Designing a minibinder against a cupin domain protein

The target is a cupin type-2 domain-containing protein from Actinomycetes.

Target sequence: MSVVVRPVVHGMHGARFESFVAPSRGSAELCAWRTVLESEQIGTAHRVDREEVFLVLTGGPECELDGRRHTLAAGSVVHVPAGSRVRLDNPGSAEATVWVTAPAGLTAVTDSGETITPPWAR

Starting binder sequence: MTRAEAEARLLRAAERVDREGNDDAYQLLYQALKARRRHGRLSPEQKAIARRHYDGFVRHFPSYKAAFERLLQ

Predicted structure:
Amino acid sequence: MSVVVRPVVHGMHGARFESFVAPSRGSAELCAWRTVLESEQIGTAHRVDREEVFLVLTGGPECELDGRRHTLAAGSVVHVPAGSRVRLDNPGSAEATVWVTAPAGLTAVTDSGETITPPWAR
Amino acid sequence: MTRAEAEARLLRAAERVDREGNDDAYQLLYQALKARRRHGRLSPEQKAIARRHYDGFVRHFPSYKAAFERLLQ
């Protein structure tokens, strides 16, 4: 399906991931999802094996990228290089939403060494 | 999650902070406090746990100072 109106919704570590584009839905190279962070949500730090692009849609999330913290706003774009450590946080009182595009089939590793195979990217 | 499960999770998270004292442990404590707060105000004993770890939490997550304080109210 080339026009996607309804995402497949996944939850992990207290965040919601709304998958619009993924191999399970017919893509070959790309996945794209919307990450939804509730008010006062702390994200999970991780490193991905493939690069990601974030586009903030709503709210004012914070991004910690390789030890540097950035306050974001709607329209902010973040390029996360492969292997970088990243955490998306929402310390504010409103929900934040972030669009993510990445290569299909990416994996993530947490600080403790746990491998995550995101279902929203497959 | 039941109140009893949320209370047990909070105790386990506090034990991890005592043992590990790192970002992951403080994040788990914060999430456990939030989960417990969905069942009403913290008990005096639970507030004491949170207060004991307040300085460490704020050191690790300074942007969340006010959010953590609201959990104690």

Every structure and every effect on binding described here is computed, not measured.

Q: What does F to L at binder position 61 do?

A: The mutant ranks worse than the starting design, which remains the incumbent, the best so far. F61, in a loop, rests against target I42 and R87. With leucine the binder cannot be placed reliably, perhaps because the smaller side chain covers them less well.

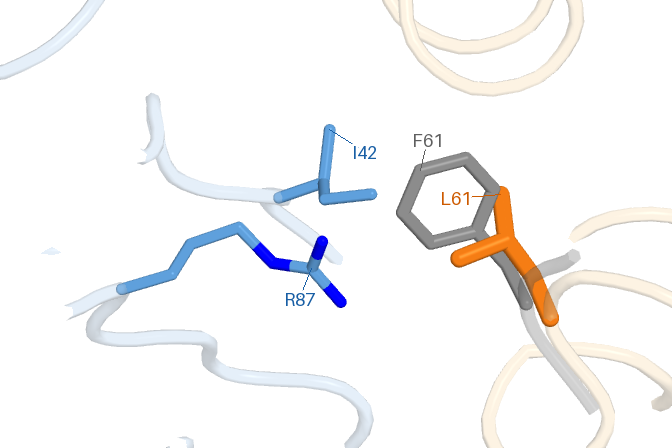
F to L at position 61, with the old side chain gray, the new one orange and target I42 and R87 blue. Each close-up shows one of several predicted models, with close polar atoms joined by dashes; some don't hold up in repeat predictions, and the text doesn't count them.

Q: How does Q to L at position 27, in the binder's second helix, fare?

A: It ranks worse. Q27 lies against target I42 and hydrogen bonds to the backbone of I42 and G43. Leucine has no polar tip, and the modelled complex becomes uncertain.

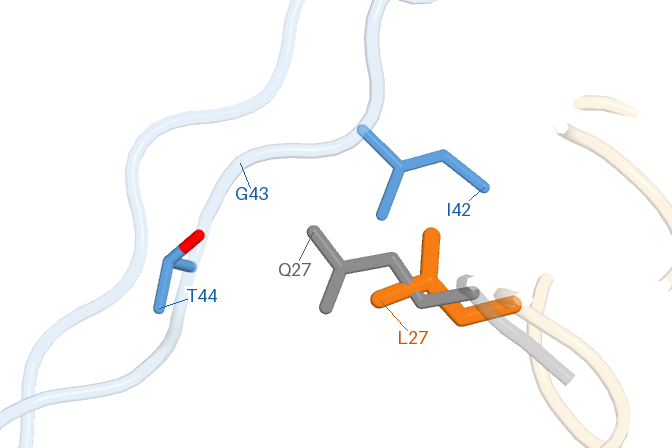
Q to L at position 27, with target I42, G43 and T44.

Q: What about Q to Y at position 31, on the same helix?

A: This is a far poorer predicted binder. Q31 only grazes target I42, yet tyrosine leaves no dependable binding geometry. The ring may be too bulky here.

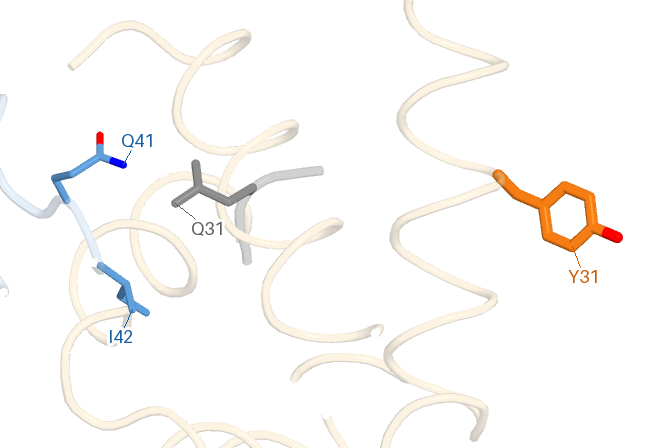
Q to Y at position 31, overlaid on the earlier design's pose, with target Q41 and I42.

Q: What follows from R to E at position 70, in the fourth helix?

A: The mutant ranks worse. R70 forms a salt bridge with target E40, whereas glutamate makes no lasting contact, probably because its charge now matches its former partner's.

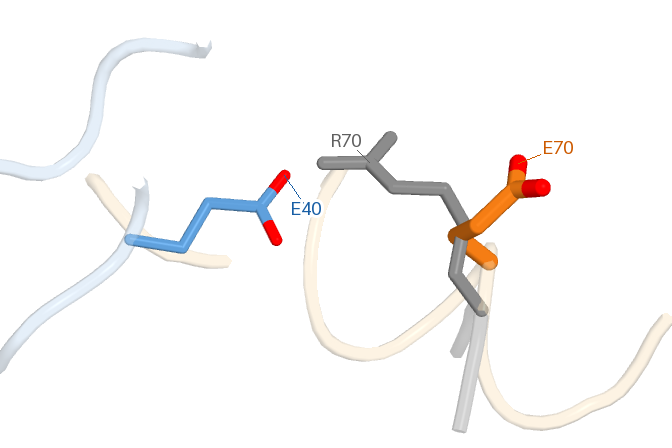
R to E at position 70, with target E40.

Q: How does Y to K at loop position 64 compare?

A: It ranks far worse. Y64 nestles among target E40, Q41, I42, D89, N90 and P91, hydrogen bonding to the backbone of Q41 and N90. Lysine leaves the binder's placement in doubt, suggesting that a flexible, charged chain cannot replace the ring.

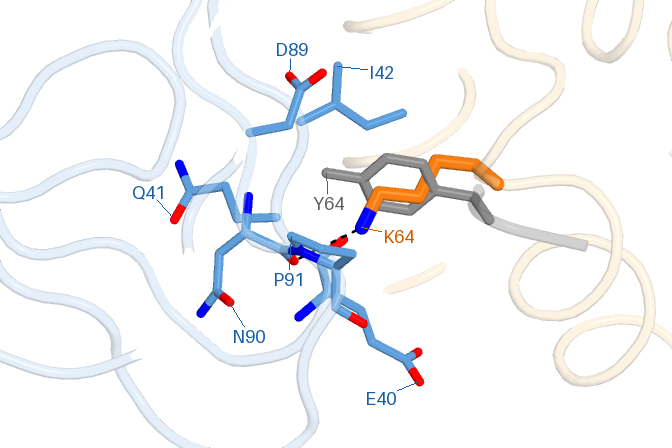
Y to K at position 64, with target E40 to I42 and D89 to P91.

Q: What does D to E at position 23, in the second helix, do?

A: It ranks better and becomes the incumbent. D23 forms a salt bridge with target R85, while E23 pairs with both R85 and R87. The extra methylene group probably supplies the reach.

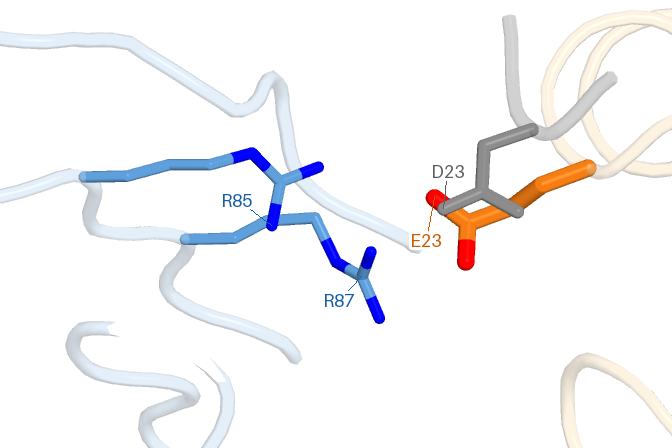
D to E at position 23, with target R85 and R87.

Q: And E to G at position 23?

A: The result is a poorer predicted binder. Glycine has no side chain to pair with target R85 and R87, and it may also loosen the helix.

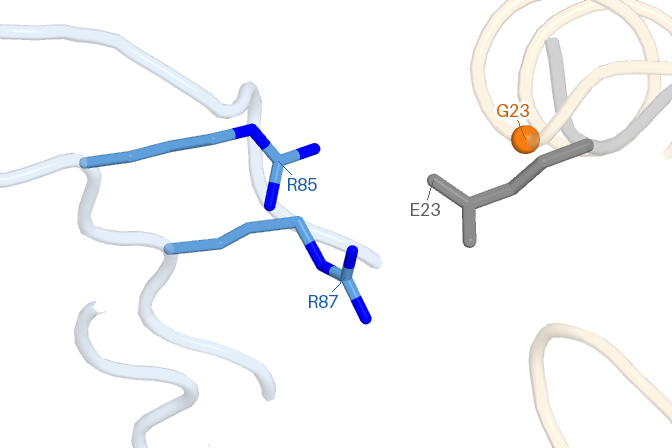
E to G at position 23, with target R85 and R87.

Q: What about E to S at position 23?

A: It ranks worse, so E23 stays. Serine loses both salt bridges and finds no consistent partner. Polarity without charge and length seems insufficient.

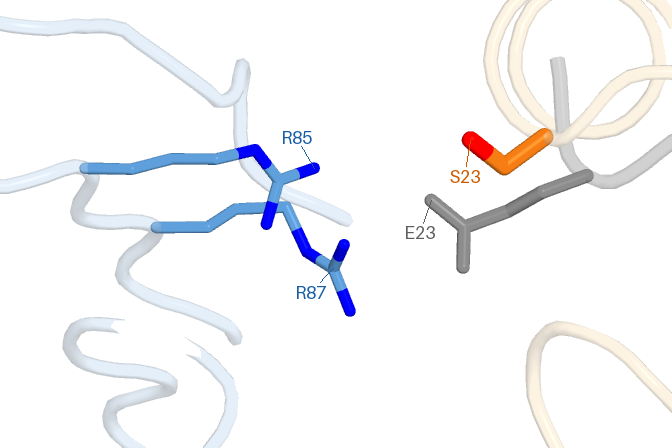
E to S at position 23, with target R85 and R87.

Q: How does Q to M at position 31 fare?

A: The mutant ranks far worse. Like tyrosine, methionine yields no trustworthy model of the complex, so ring bulk cannot be the whole story. Glutamine's faint contact with target I42 does not explain this sensitivity.

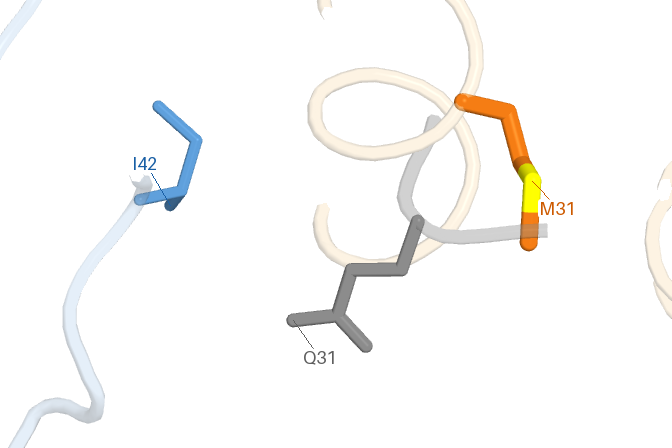
Q to M at position 31, with target I42.

Q: What comes of Y to H at position 30, in the second helix?

A: It makes a far poorer predicted binder. Y30 leans on target I42 and hydrogen bonds to the backbone of target E40. With histidine the binding arrangement is unclear, possibly because the shorter side chain cannot do both jobs.

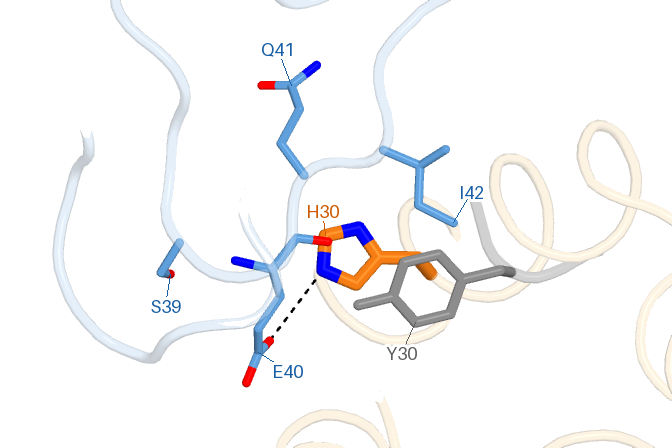
Y to H at position 30, with target S39 to I42.

Q: What does Q to Y at position 27 do?

A: It ranks about the same, and the incumbent stays. Tyrosine keeps the contact with target I42 but gives up the incumbent's hydrogen bond to the backbone of target G43, which therefore looks dispensable.

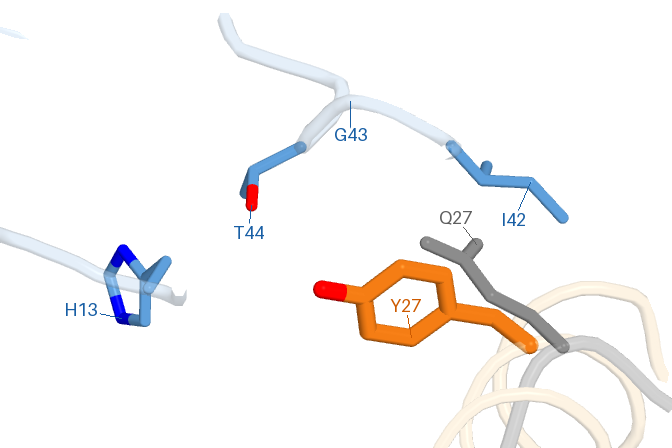
Q to Y at position 27, with target H13, I42, G43 and T44.

Q: And Q to R at position 27?

A: This mutant ranks better and is carried forward. Arginine also lies against target I42 without the G43 bond, so the contacts do not explain its advantage. Glutamine, tyrosine and arginine all reach farther than leucine and end in a polar group, which may suit a partly exposed site.

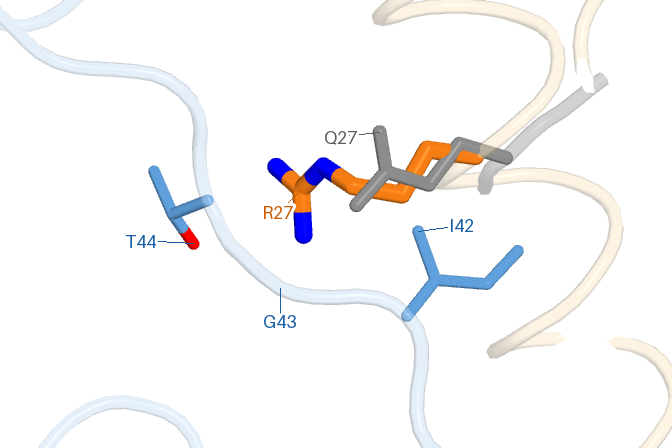
Q to R at position 27, with target I42, G43 and T44.

Q: How does A to K at position 67, in the fourth helix, compare?

A: It ranks worse. A67 touches target E40; lysine keeps that contact, reaches target P91 and hydrogen bonds to its backbone. Meanwhile binder Y30 and K34 trade their bonds to the E40 backbone for a hydrogen bond and a salt bridge, respectively, to its side chain. That rearrangement may cost more than the added contacts return.

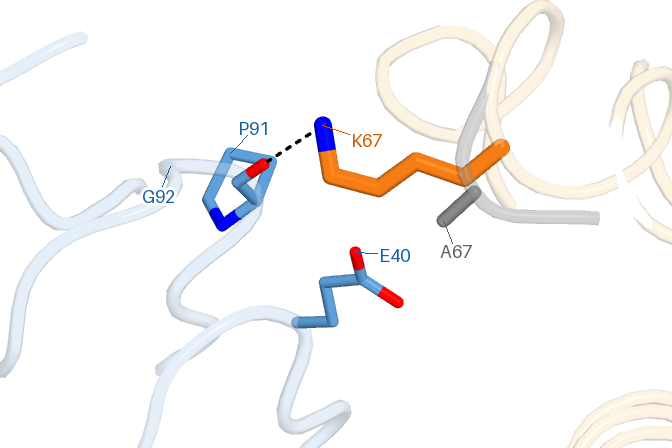
A to K at position 67, with target E40, P91 and G92.

Q: What follows from Y to F at position 64?

A: The mutant is a better predicted binder and the new incumbent. Phenylalanine touches the same target residues as tyrosine, without the hydrogen bonds to the backbone of target Q41 and N90. The ring appears to be what matters, and the hydroxyl's bonds may not repay the cost of taking it out of water.

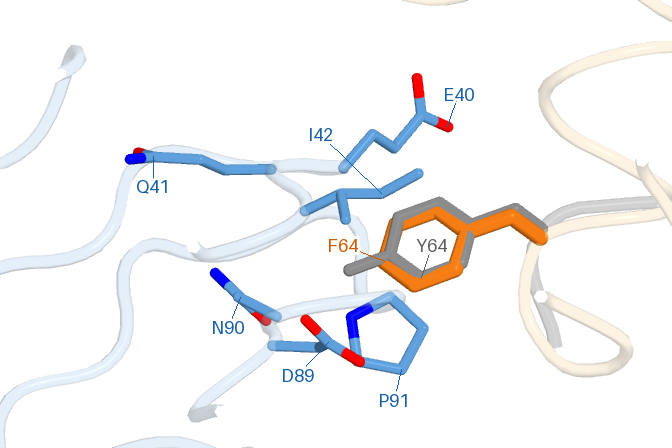
Y to F at position 64, with target E40 to I42 and D89 to P91.

Q: What about F to D at position 61?

A: It ranks far worse. The ring that covers target I42 and R87 is gone, and the binder has no reliable placement. Aspartate could in principle pair with arginine, but this result and leucine's suggest that the site prefers a broad aromatic face.

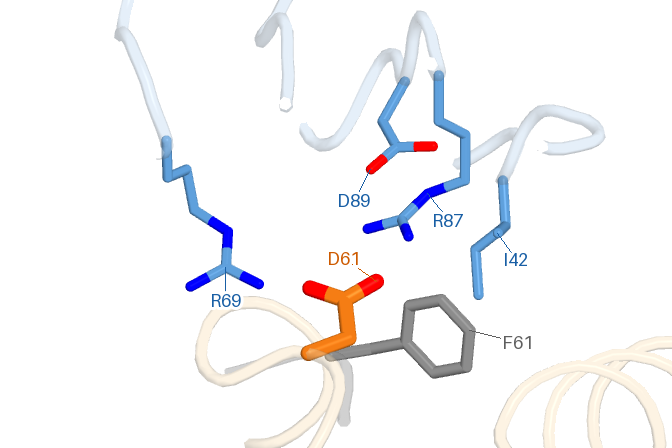
F to D at position 61, overlaid on the earlier design's pose, with target I42, R69, R87 and D89.

Q: How does Y to T at position 30 fare?

A: The mutant ranks far worse. Threonine still touches target I42 but loses the hydrogen bond to the backbone of target E40. As with histidine, a shorter reach is a plausible cause.

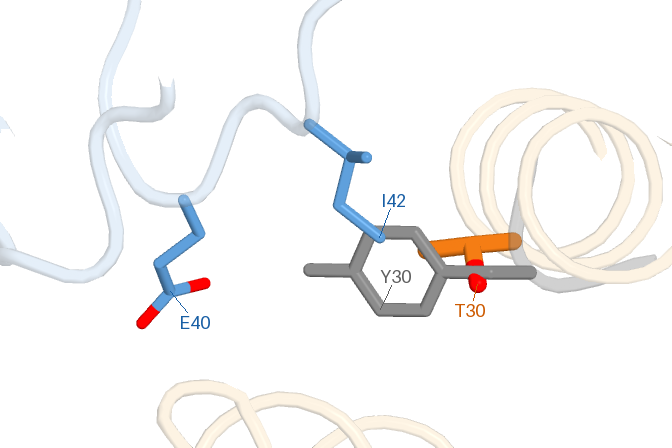
Y to T at position 30, with target E40 and I42.

The best design overall carries three mutations: D to E at position 23, Q to R at position 27 and Y to F at position 64. It ranks far better than the start, and its interface is predicted with confidence.

Final binder sequence: MTRAEAEARLLRAAERVDREGNEDAYRLLYQALKARRRHGRLSPEQKAIARRHYDGFVRHFPSFKAAFERLLQ

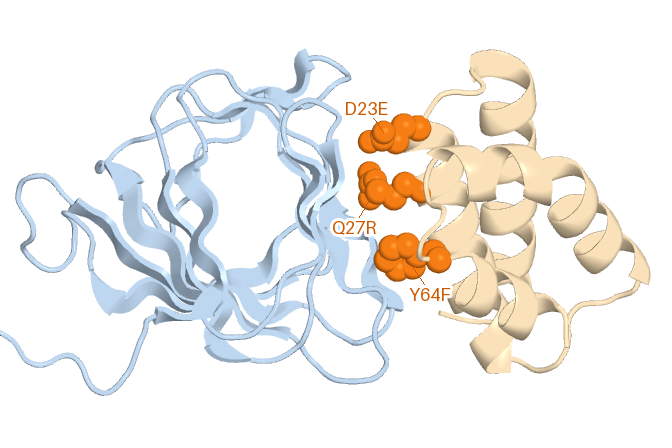
The final complex, with the target pale blue, the binder pale orange and the side chains that differ from the start as orange spheres.

The predictions favor a binder that surrounds target I42, here with R27, Y30, F57, F61 and F64. Among the residues tried, they prefer phenylalanine at binder positions 61 and 64, arginine at 27, and tyrosine at 30, where it also reaches the target backbone. Around this core they favor complementary charges: glutamate at 23 for target R85 and R87, even with the acidic target E64 and D111 nearby, and arginine at 70 for target E40.

They disfavor smaller or charged replacements for the rings at 30, 61 and 64, short neutral residues at 23, leucine at 27 and a reversed charge at 70. Binder Q31 and A67 are best left as they are on this evidence, modest though their contacts look. Against this target, preserving aromatic packing and well-placed charges appears to count for more than adding hydrogen bonds.